A phenylalanine, with its broad nonpolar ring, marked a short strand near the N terminus of the target, a thioesterase domain-containing protein from Brevundimonas. The binder was a nanobody (VHH). All structures described here were predicted, and every statement about binding was computed from those models rather than measured.

Target sequence: MTTAFSHPLRVRWAEVDAQGVVFNPNYFLYADVAATEFLRALGVVQTSTPDLLESYVVDARASFRAPARFDDLLDIGVRVDRIGRSSYALRIDVMRDGAVLVEVWLTYVRAVDGASIPLSETFRLALAATTSAGESSEDGKP

Starting nanobody sequence: DVQLVESGGGLVQPGGSLRLSCAASGRTSSTDSMGWFRQAPGKEREFIGAINLDGGSKYYALSEYGRFTISRDNSKNTLYLQMNSLRPEDTAVYYCAASSASFPTRPDELDYWGQGTLVTVSS

Folding the sequences together gives this model.
């Protein structure tokens, strides 16, 4: 069965700027925290998982739609956006009360000694299991 | 042994809301997750969603995402299921369950079950 994943995060004092809103770079920290918890839920965080230790972020984007503020309780949703041969992309939505505040896209590549290598079958299957039949994560394609 | 007691079931109109509670007691330190399942008449037990007790991560069956929200009260060992926009097809016995697995989704991954609470959605 396809599942939706989210990780809760309360905005802390140190994360807000002088304007009283979360300083924009901290949304990437939030995305990284939630992505790590997502991978933990898939059983891939442990030190024995080569794909995790060999994957590097090669692209990161964010779209800032509305600010989070001190003491907001956020739900940070994570889903697999794309699985390639040597790469995968996560879509991370920073939400408050069901409304998306910030959208984050992270793209990872598995690489050893500067050369990309394929994702392991085990890791690929773990990612694919979250996108099972009947859901439309690719529905933006013509 | 972990004991789970559901409450809050009842009759509700379509479009309404209901909040279920699950009180956990006993050796709760041996469990890493708690979750909600439901069983409609003639159907198999169906996963709704769960929470990892250590970090608070939640995951839901995609079909229920957005309508149902899981939360917990740390001081009381109580798990909640907030159900909004209820439909007649949500009529079922709702079960609380707990597991030593971190992110169970199948009934055979759950170690402990409550007795269930009936939710009926009809006019």
């Amino acid at each position: 069965m396809t599942t939706a994943f989210s990780h809760p995060l309360r905005v802390r004092w140190a994360e807000v700027d002088a304007q009283g809103v979360v300083f924009n770079p901290n949304y990437f920290l939030y995305a990284d925290v939630a992505a790590t918890e997502f991978l933990r839920a898939l059983g891939v965080v442990q030190t024995s998982t080569p794909d995790l230790l060999e994957s590097y972020v090669v692209d990161a984007r964010a779209s800032f739609r509305a600010p989070a503020r001190f003491d907001d309780l956020l739900d940070i949703g994570v889903r697999v956006d794309r699985i390639g041969r040597s790469s995968y992309a996560l879509r991370i939505d920073v939400m408050r009360d069901g409304a998306v505040l910030v959208e984050v896209w992270l793209t990872y590549v598995r690489a050893v000694d500067g050369a990309s290598i394929p994702l392991s079958e085990t890791f690929r299957l773990a990612l694919a299991a979250t996108t099972s039949a009947g859901e439309s994560s690719e529905d933006g394609k013509p | 042994d972990v004991q789970l007691v559901e409450s809050g079931g009842g009759l509700v109109q379509p479009g309404g809301s209901l909040r279920l509670s699950c009180a956990a007691s006993g050796r709760t330190s041996s469990t890493d997750s708690m979750g909600w399942f439901r069983q409609a008449p003639g159907k198999e037990r169906e996963f709704i969603g769960a929470i990892n007790l250590d970090g608070g991560s939640k995951y839901y069956a995609l079909s229920e995402y957005g309508r149902f929200t899981i939360s917990r009260d740390n001081s009381k060992n109580t798990l909640y299921l907030q159900m909004n926009s209820l439909r007649p097809e949500d009529t079922a016995v709702y079960y609380c369950a707990a597991s030593s697995a971190s992110f169970p989704t199948r009934p055979d991954e759950l170690d402990y079950w409550g007795q269930g609470t009936l939710v009926t959605v009809s006019s």

Residues were numbered sequentially along each chain, not by an antibody scheme. Each step applied substitutions to the best design so far, termed the reference, and was compared with it. The first reference was the starting nanobody, which could not be placed reliably on the target.

Step 1 introduced G55A/S57T into CDR2, where neither original residue had assignable contacts. The pair was best regarded as a downgrade to predicted binding and was dropped. Each substitution added a methyl group, but the variant also lacked a dependable pose, so no contact explained the result.

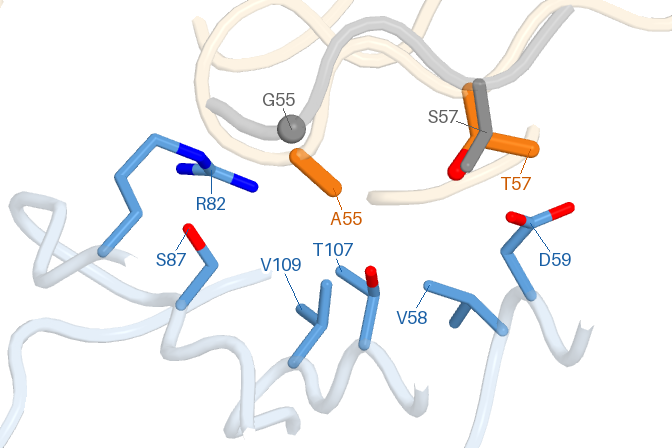
G55A/S57T near target V58, D59, R82, S87, T107 and V109, with the old binder laid onto the new pose (old side chains gray, new ones orange, target residues blue). Only one of the repeated predictions is pictured each time, with dashes for its possible hydrogen bonds; a bond that most other predictions lack is treated as absent in the text.

Step 2 made S57H alone, replacing the same CDR2 serine with an imidazole-bearing residue. Predicted binding went down, and the reference was unchanged. The binding mode remained uncertain, leaving the cause unresolved.

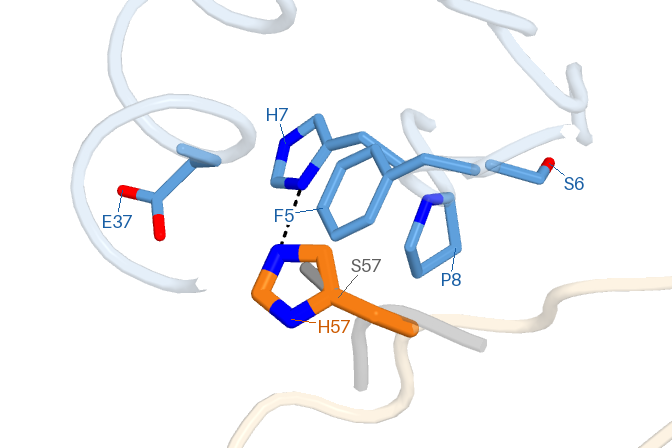
Binder substitution S57H with target F5, S6, H7, P8 and E37.

Step 3 made Y59V in CDR2, at a tyrosine with no established partners. The binder with Y59V was expected to bind more avidly than the reference, and replaced it. A credible pose emerged, with binder V59 resting against target T3 in the N-terminal strand. A compact nonpolar side chain may have let the nanobody approach the strand where a bulky aromatic ring did not.

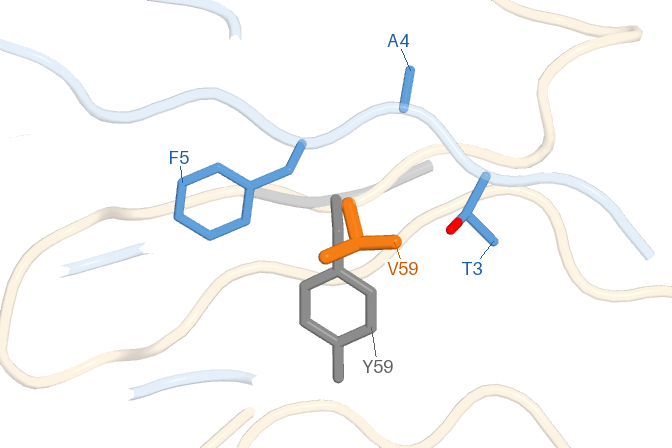
Binder substitution Y59V with target T3, A4 and F5.

Step 4 made G56S at a CDR2 glycine that only grazed target P8. The variant showed a large loss of predicted affinity and was discarded. Its placement was no longer reliable. Glycine may have been needed to leave room beside the proline, or to permit a loop conformation unfavorable for serine.

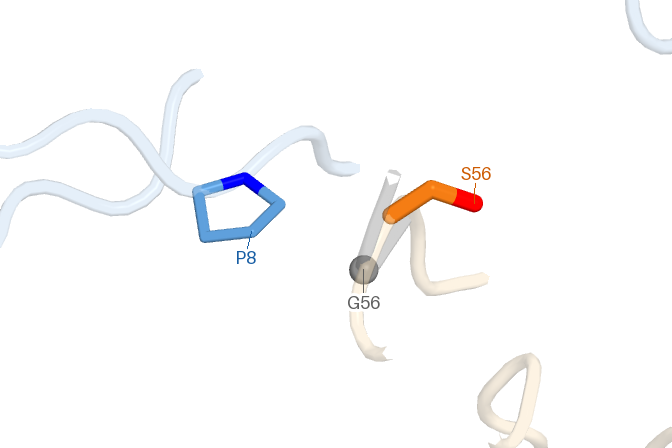
Binder substitution G56S with target P8.

Step 5 introduced V59M/F103I. Binder V59 had contacted target T3, while F103 in CDR3 had lain against target F5 and the helix residue A41. By prediction, the pair left the binder holding the target more tightly, and both substitutions were carried forward. Binder M59 reached target T3 and F5, whereas I103 retained only A41. The long, flexible methionine plausibly took over the covering of F5, although neither substitution could be credited separately.

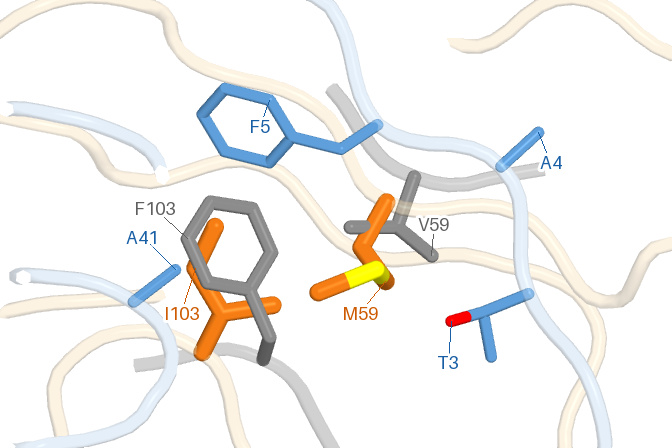
Binder substitutions V59M/F103I with target T3, A4, F5 and A41.

Step 6 introduced G55L/S102Y. Binder G55 had brushed target H7 and P8, and S102 in CDR3 had made marginal contact with target R40, A41 and Q46. For this variant, predicted affinity held steady, and the reference was kept. Binder Y102 hydrogen-bonded to target E37 and packed against R40 and A41, binder L55 skimmed target H7, P8 and E37, and binder I103 gained contact with target F5. The added contacts brought no net benefit, perhaps because exposed polar groups were already well satisfied by water.

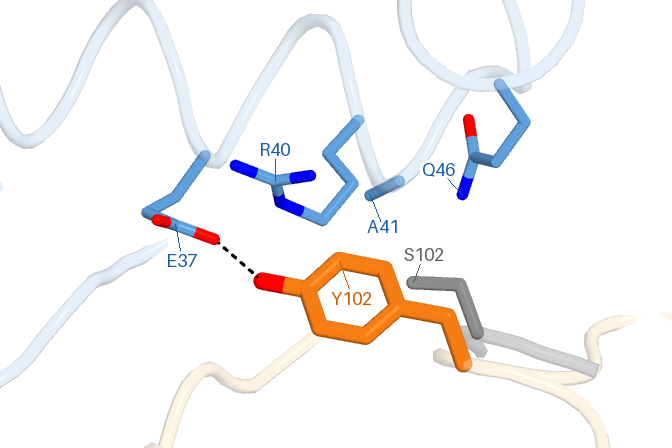
Binder substitution S102Y with target E37, R40, A41 and Q46.

Step 7 introduced S29F/S102P. Binder S29 in CDR1 had no persistent partner, and S102 lightly touched target R40, A41 and Q46. The pair amounted to a neutral change in predicted binding and was not retained. Binder P102 settled more closely against those residues, while F29 made no lasting contact. Unless the effects cancelled, CDR3 apparently tolerated a rigid proline without profiting from it.

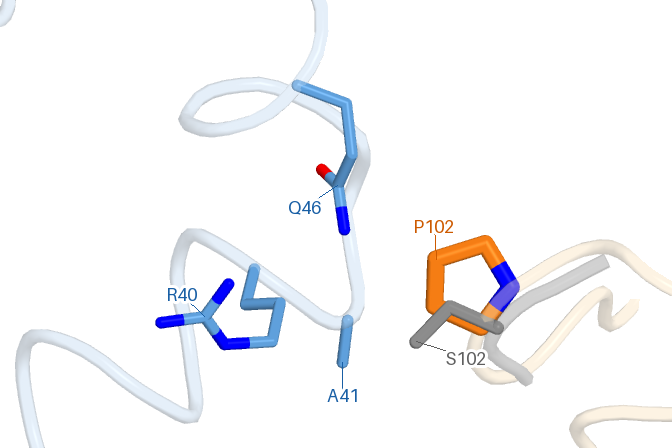
Binder substitution S102P with target R40, A41 and Q46.

Step 8 made S57D at a serine that lay against target F5 and hydrogen-bonded to target H7. Predicted binding went down sharply, and the substitution was rejected. No trustworthy pose remained. A carboxylate is costly to strip of water beside a phenyl ring and cannot donate a hydrogen bond as a hydroxyl can, either of which could have contributed.

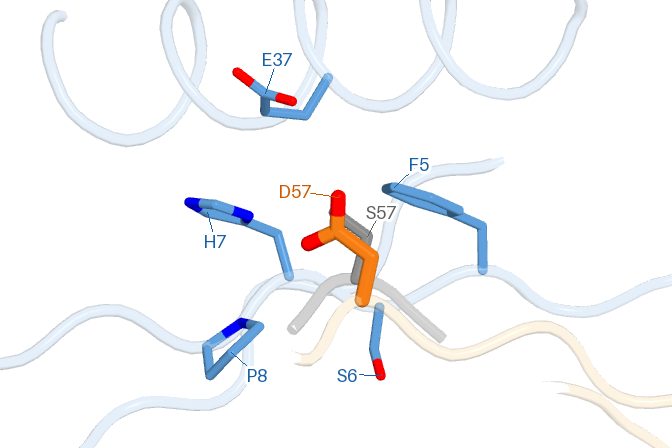
Binder substitution S57D with target F5, S6, H7, P8 and E37.

Step 9 introduced S57L/T105W, replacing the serine that engaged target F5 and H7 and a CDR3 threonine that rested on target M1. This binder was expected to bind far less avidly than the reference and was set aside. It could not be positioned with confidence. Leucine removed the hydroxyl and added bulk, in keeping with a preference for serine at position 57, but the large tryptophan may also have interfered.

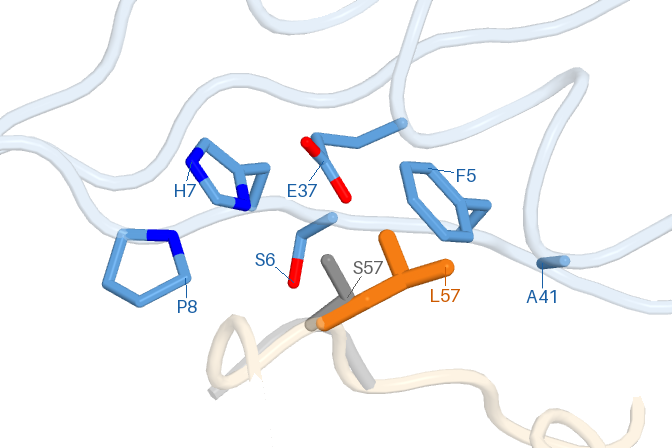
Binder substitution S57L, with the variant laid onto the earlier design's pose, near target F5, S6, H7, P8, E37 and A41.

Step 10 introduced G55S/M59Y. Binder G55 had been in slight contact with target H7 and P8, and M59 had spanned target T3 and F5. The variant registered a large loss of predicted affinity, and the reference stood. Its pose was undefined, as in every earlier design with Y59. That pattern cast suspicion on the tyrosine, though this step alone could not separate the substitutions.

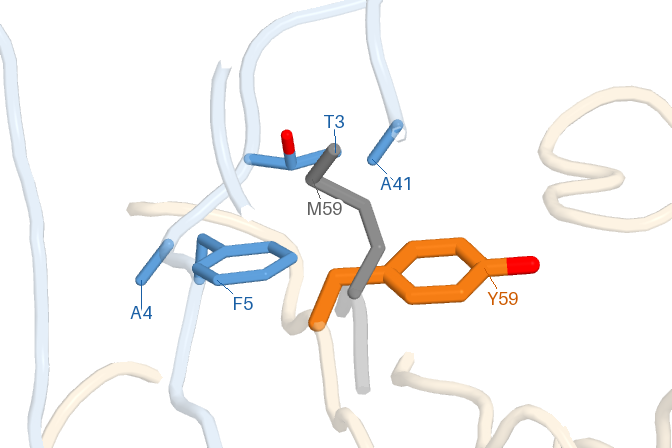
Binder substitution M59Y with target T3, A4, F5 and A41.

Step 11 made S102R at the serine bordering target R40, A41 and Q46. In the models, it left the binder attached about as tightly as the reference, and it was not adopted. Binder R102 lay against target G43 instead. The flexible side chain probably found room at the rim of the interface, where its charge neither helped nor hindered.

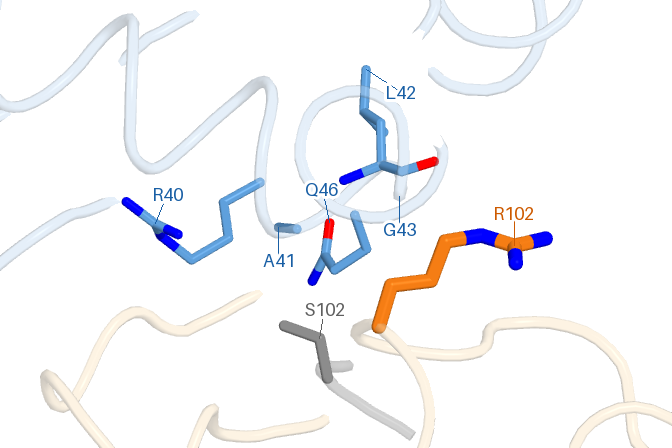
Binder substitution S102R with target R40, A41, L42, G43 and Q46.

Step 12 made G55S alone, at the glycine that grazed target H7 and P8. For this variant, predicted affinity improved, and it became the reference. Binder S55 touched target H7, P8 and E37 only lightly. Elsewhere, binder I103 gained contact with target F5, and binder T105 lost its packing against target M1. These shifts did not clearly explain the gain, which may have reflected a subtle adjustment of CDR2. The design differed from the step 10 variant only at position 59, tying that earlier loss to M59Y.

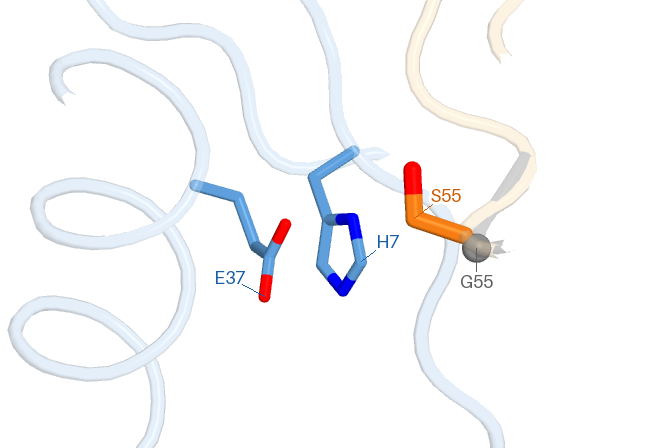
Binder substitution G55S with target H7 and E37.

Step 13 made S102M, where serine still skimmed target R40, A41 and Q46. The substitution counted as a downgrade to predicted binding and was dropped. Binder M102 packed against target R40 alone. A nonpolar chain may have been poorly sheltered there, but the contacts did not show why methionine fared worse than tyrosine, proline or arginine had on the preceding reference.

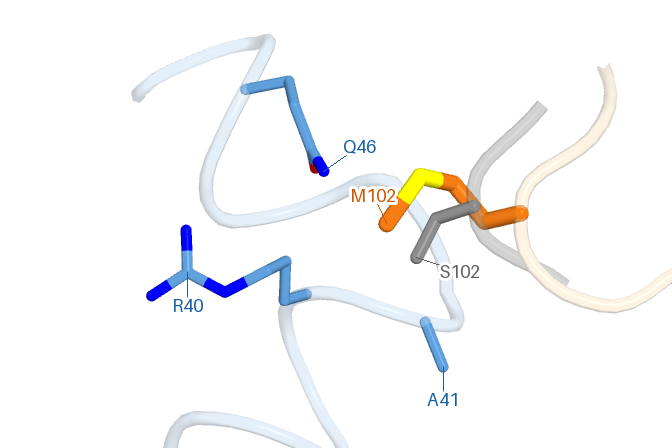
Binder substitution S102M with target R40, A41 and Q46.

Step 14 introduced M59Y/I103L. Binder M59 had covered target T3 and F5, and I103 had bridged target F5 and A41. Predicted binding went down steeply, and neither substitution was kept. The complex again lacked a reliable arrangement. The return of tyrosine was a sufficient likely cause, so little could be inferred about leucine at position 103.

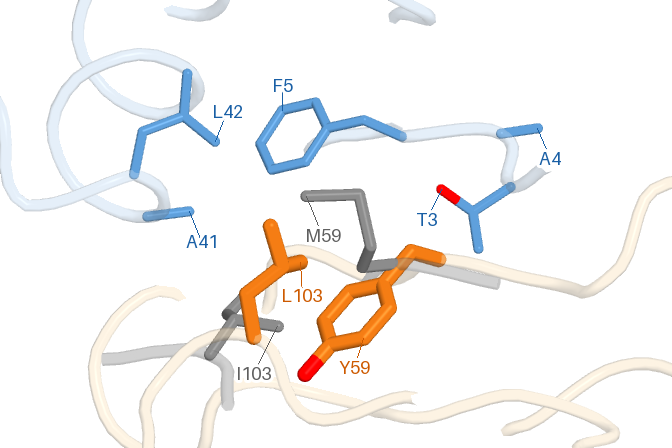
Binder substitutions M59Y/I103L with target T3, A4, F5, A41 and L42.

Step 15 introduced E109Q/L110A at CDR3 positions with no sustained target contact. The resulting binder was expected to bind more avidly than the reference, and both substitutions were carried forward. Neither new residue engaged the target, and binder I103 lost its packing against target F5, so the contacts did not account for the gain. Removing a negative charge or trimming a nonpolar side chain may have altered the loop indirectly.

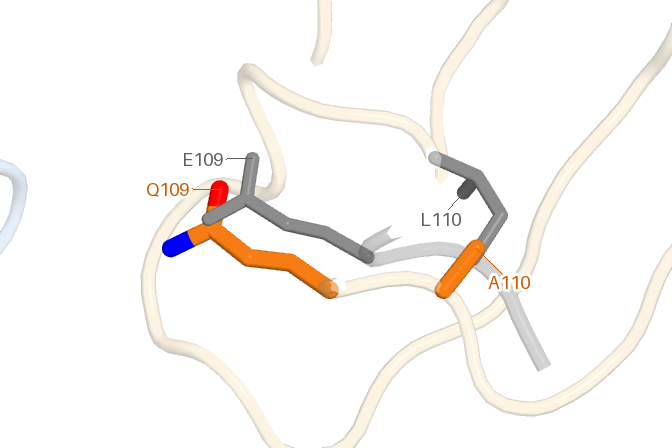
Binder substitutions E109Q/L110A, with no target residue near enough to be drawn.

Step 16 introduced K58H/M59Y in CDR2. The backbone of binder K58 had hydrogen-bonded to that of target S6, and M59 had rested on target T3 and F5. The variant showed a large loss of predicted affinity and was rejected. Once again, a design containing Y59 could not be placed reliably, although a contribution from histidine was not excluded.

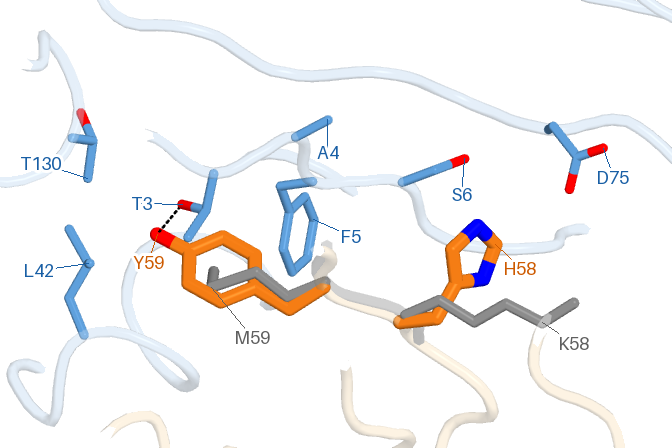
Binder substitutions K58H/M59Y with target residues including T3, A4, F5, S6 and L42.

Step 17 introduced K58A/S102V. Binder K58 had paired through its backbone with target S6, and S102 in this reference lay against target R40. By prediction, the pair left the binder holding the target less tightly, and the reference was retained. Binder A58 preserved the backbone hydrogen bond, and V102 contacted target R40 and A41. No lost contact explained the decline, which could have arisen from alanine's weaker preference for strands or from the loss of serine's polarity.

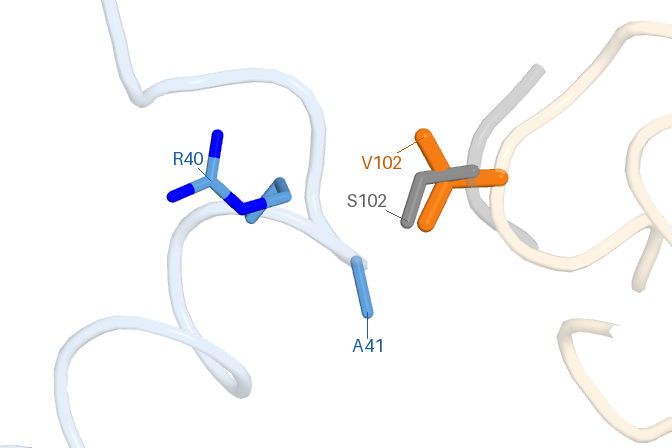
Binder substitution S102V with target R40 and A41.

The best design overall was that of step 15, which carried G55S/Y59M/F103I/E109Q/L110A relative to the start. It had a confidently modelled interface and was predicted to bind far better than the starting nanobody.

Final nanobody sequence: DVQLVESGGGLVQPGGSLRLSCAASGRTSSTDSMGWFRQAPGKEREFIGAINLDSGSKMYALSEYGRFTISRDNSKNTLYLQMNSLRPEDTAVYYCAASSASIPTRPDQADYWGQGTLVTVSS

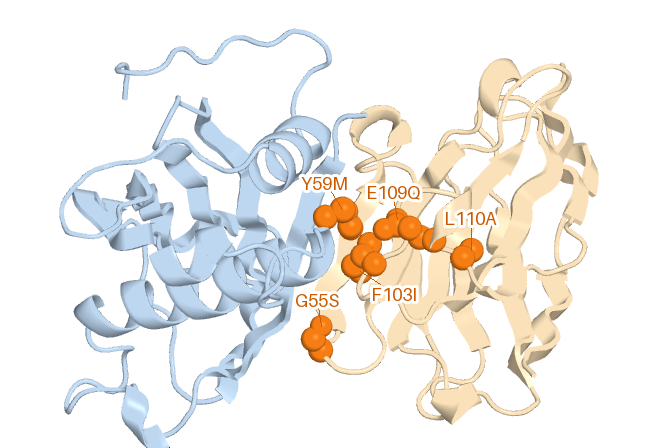
The whole final complex, with the target pale blue, the binder pale orange and side chains that differ from the start as orange spheres.

Taken together, the predictions favored a binder that paired with the target's N-terminal segment, much as neighboring strands do in a sheet. Backbone hydrogen bonds joined binder K58, Y60 and L62 to target S6, A4 and T2, respectively. Framework side chains, which were never varied, added packing: F47 against target M1, L62 against T2 and T3, and Y65 against A4.

Around target F5, the predictions favored a small hydroxyl side chain at binder position 57, able to hydrogen-bond to target H7, and a nonaromatic, nonpolar one at position 59, where methionine reached both T3 and F5. They also preferred serine at 55 and glycine at 56. Against the target helix, isoleucine at 103 covered A41 and serine sufficed at 102, where larger residues brought no predicted gain. Binder Q109 and A110 were favored as a pair without touching the target. The changes to avoid, on these predictions, were tyrosine at 59, serine in place of G56, charge or added bulk at 57 and, less severely, S102M and the K58A/S102V combination.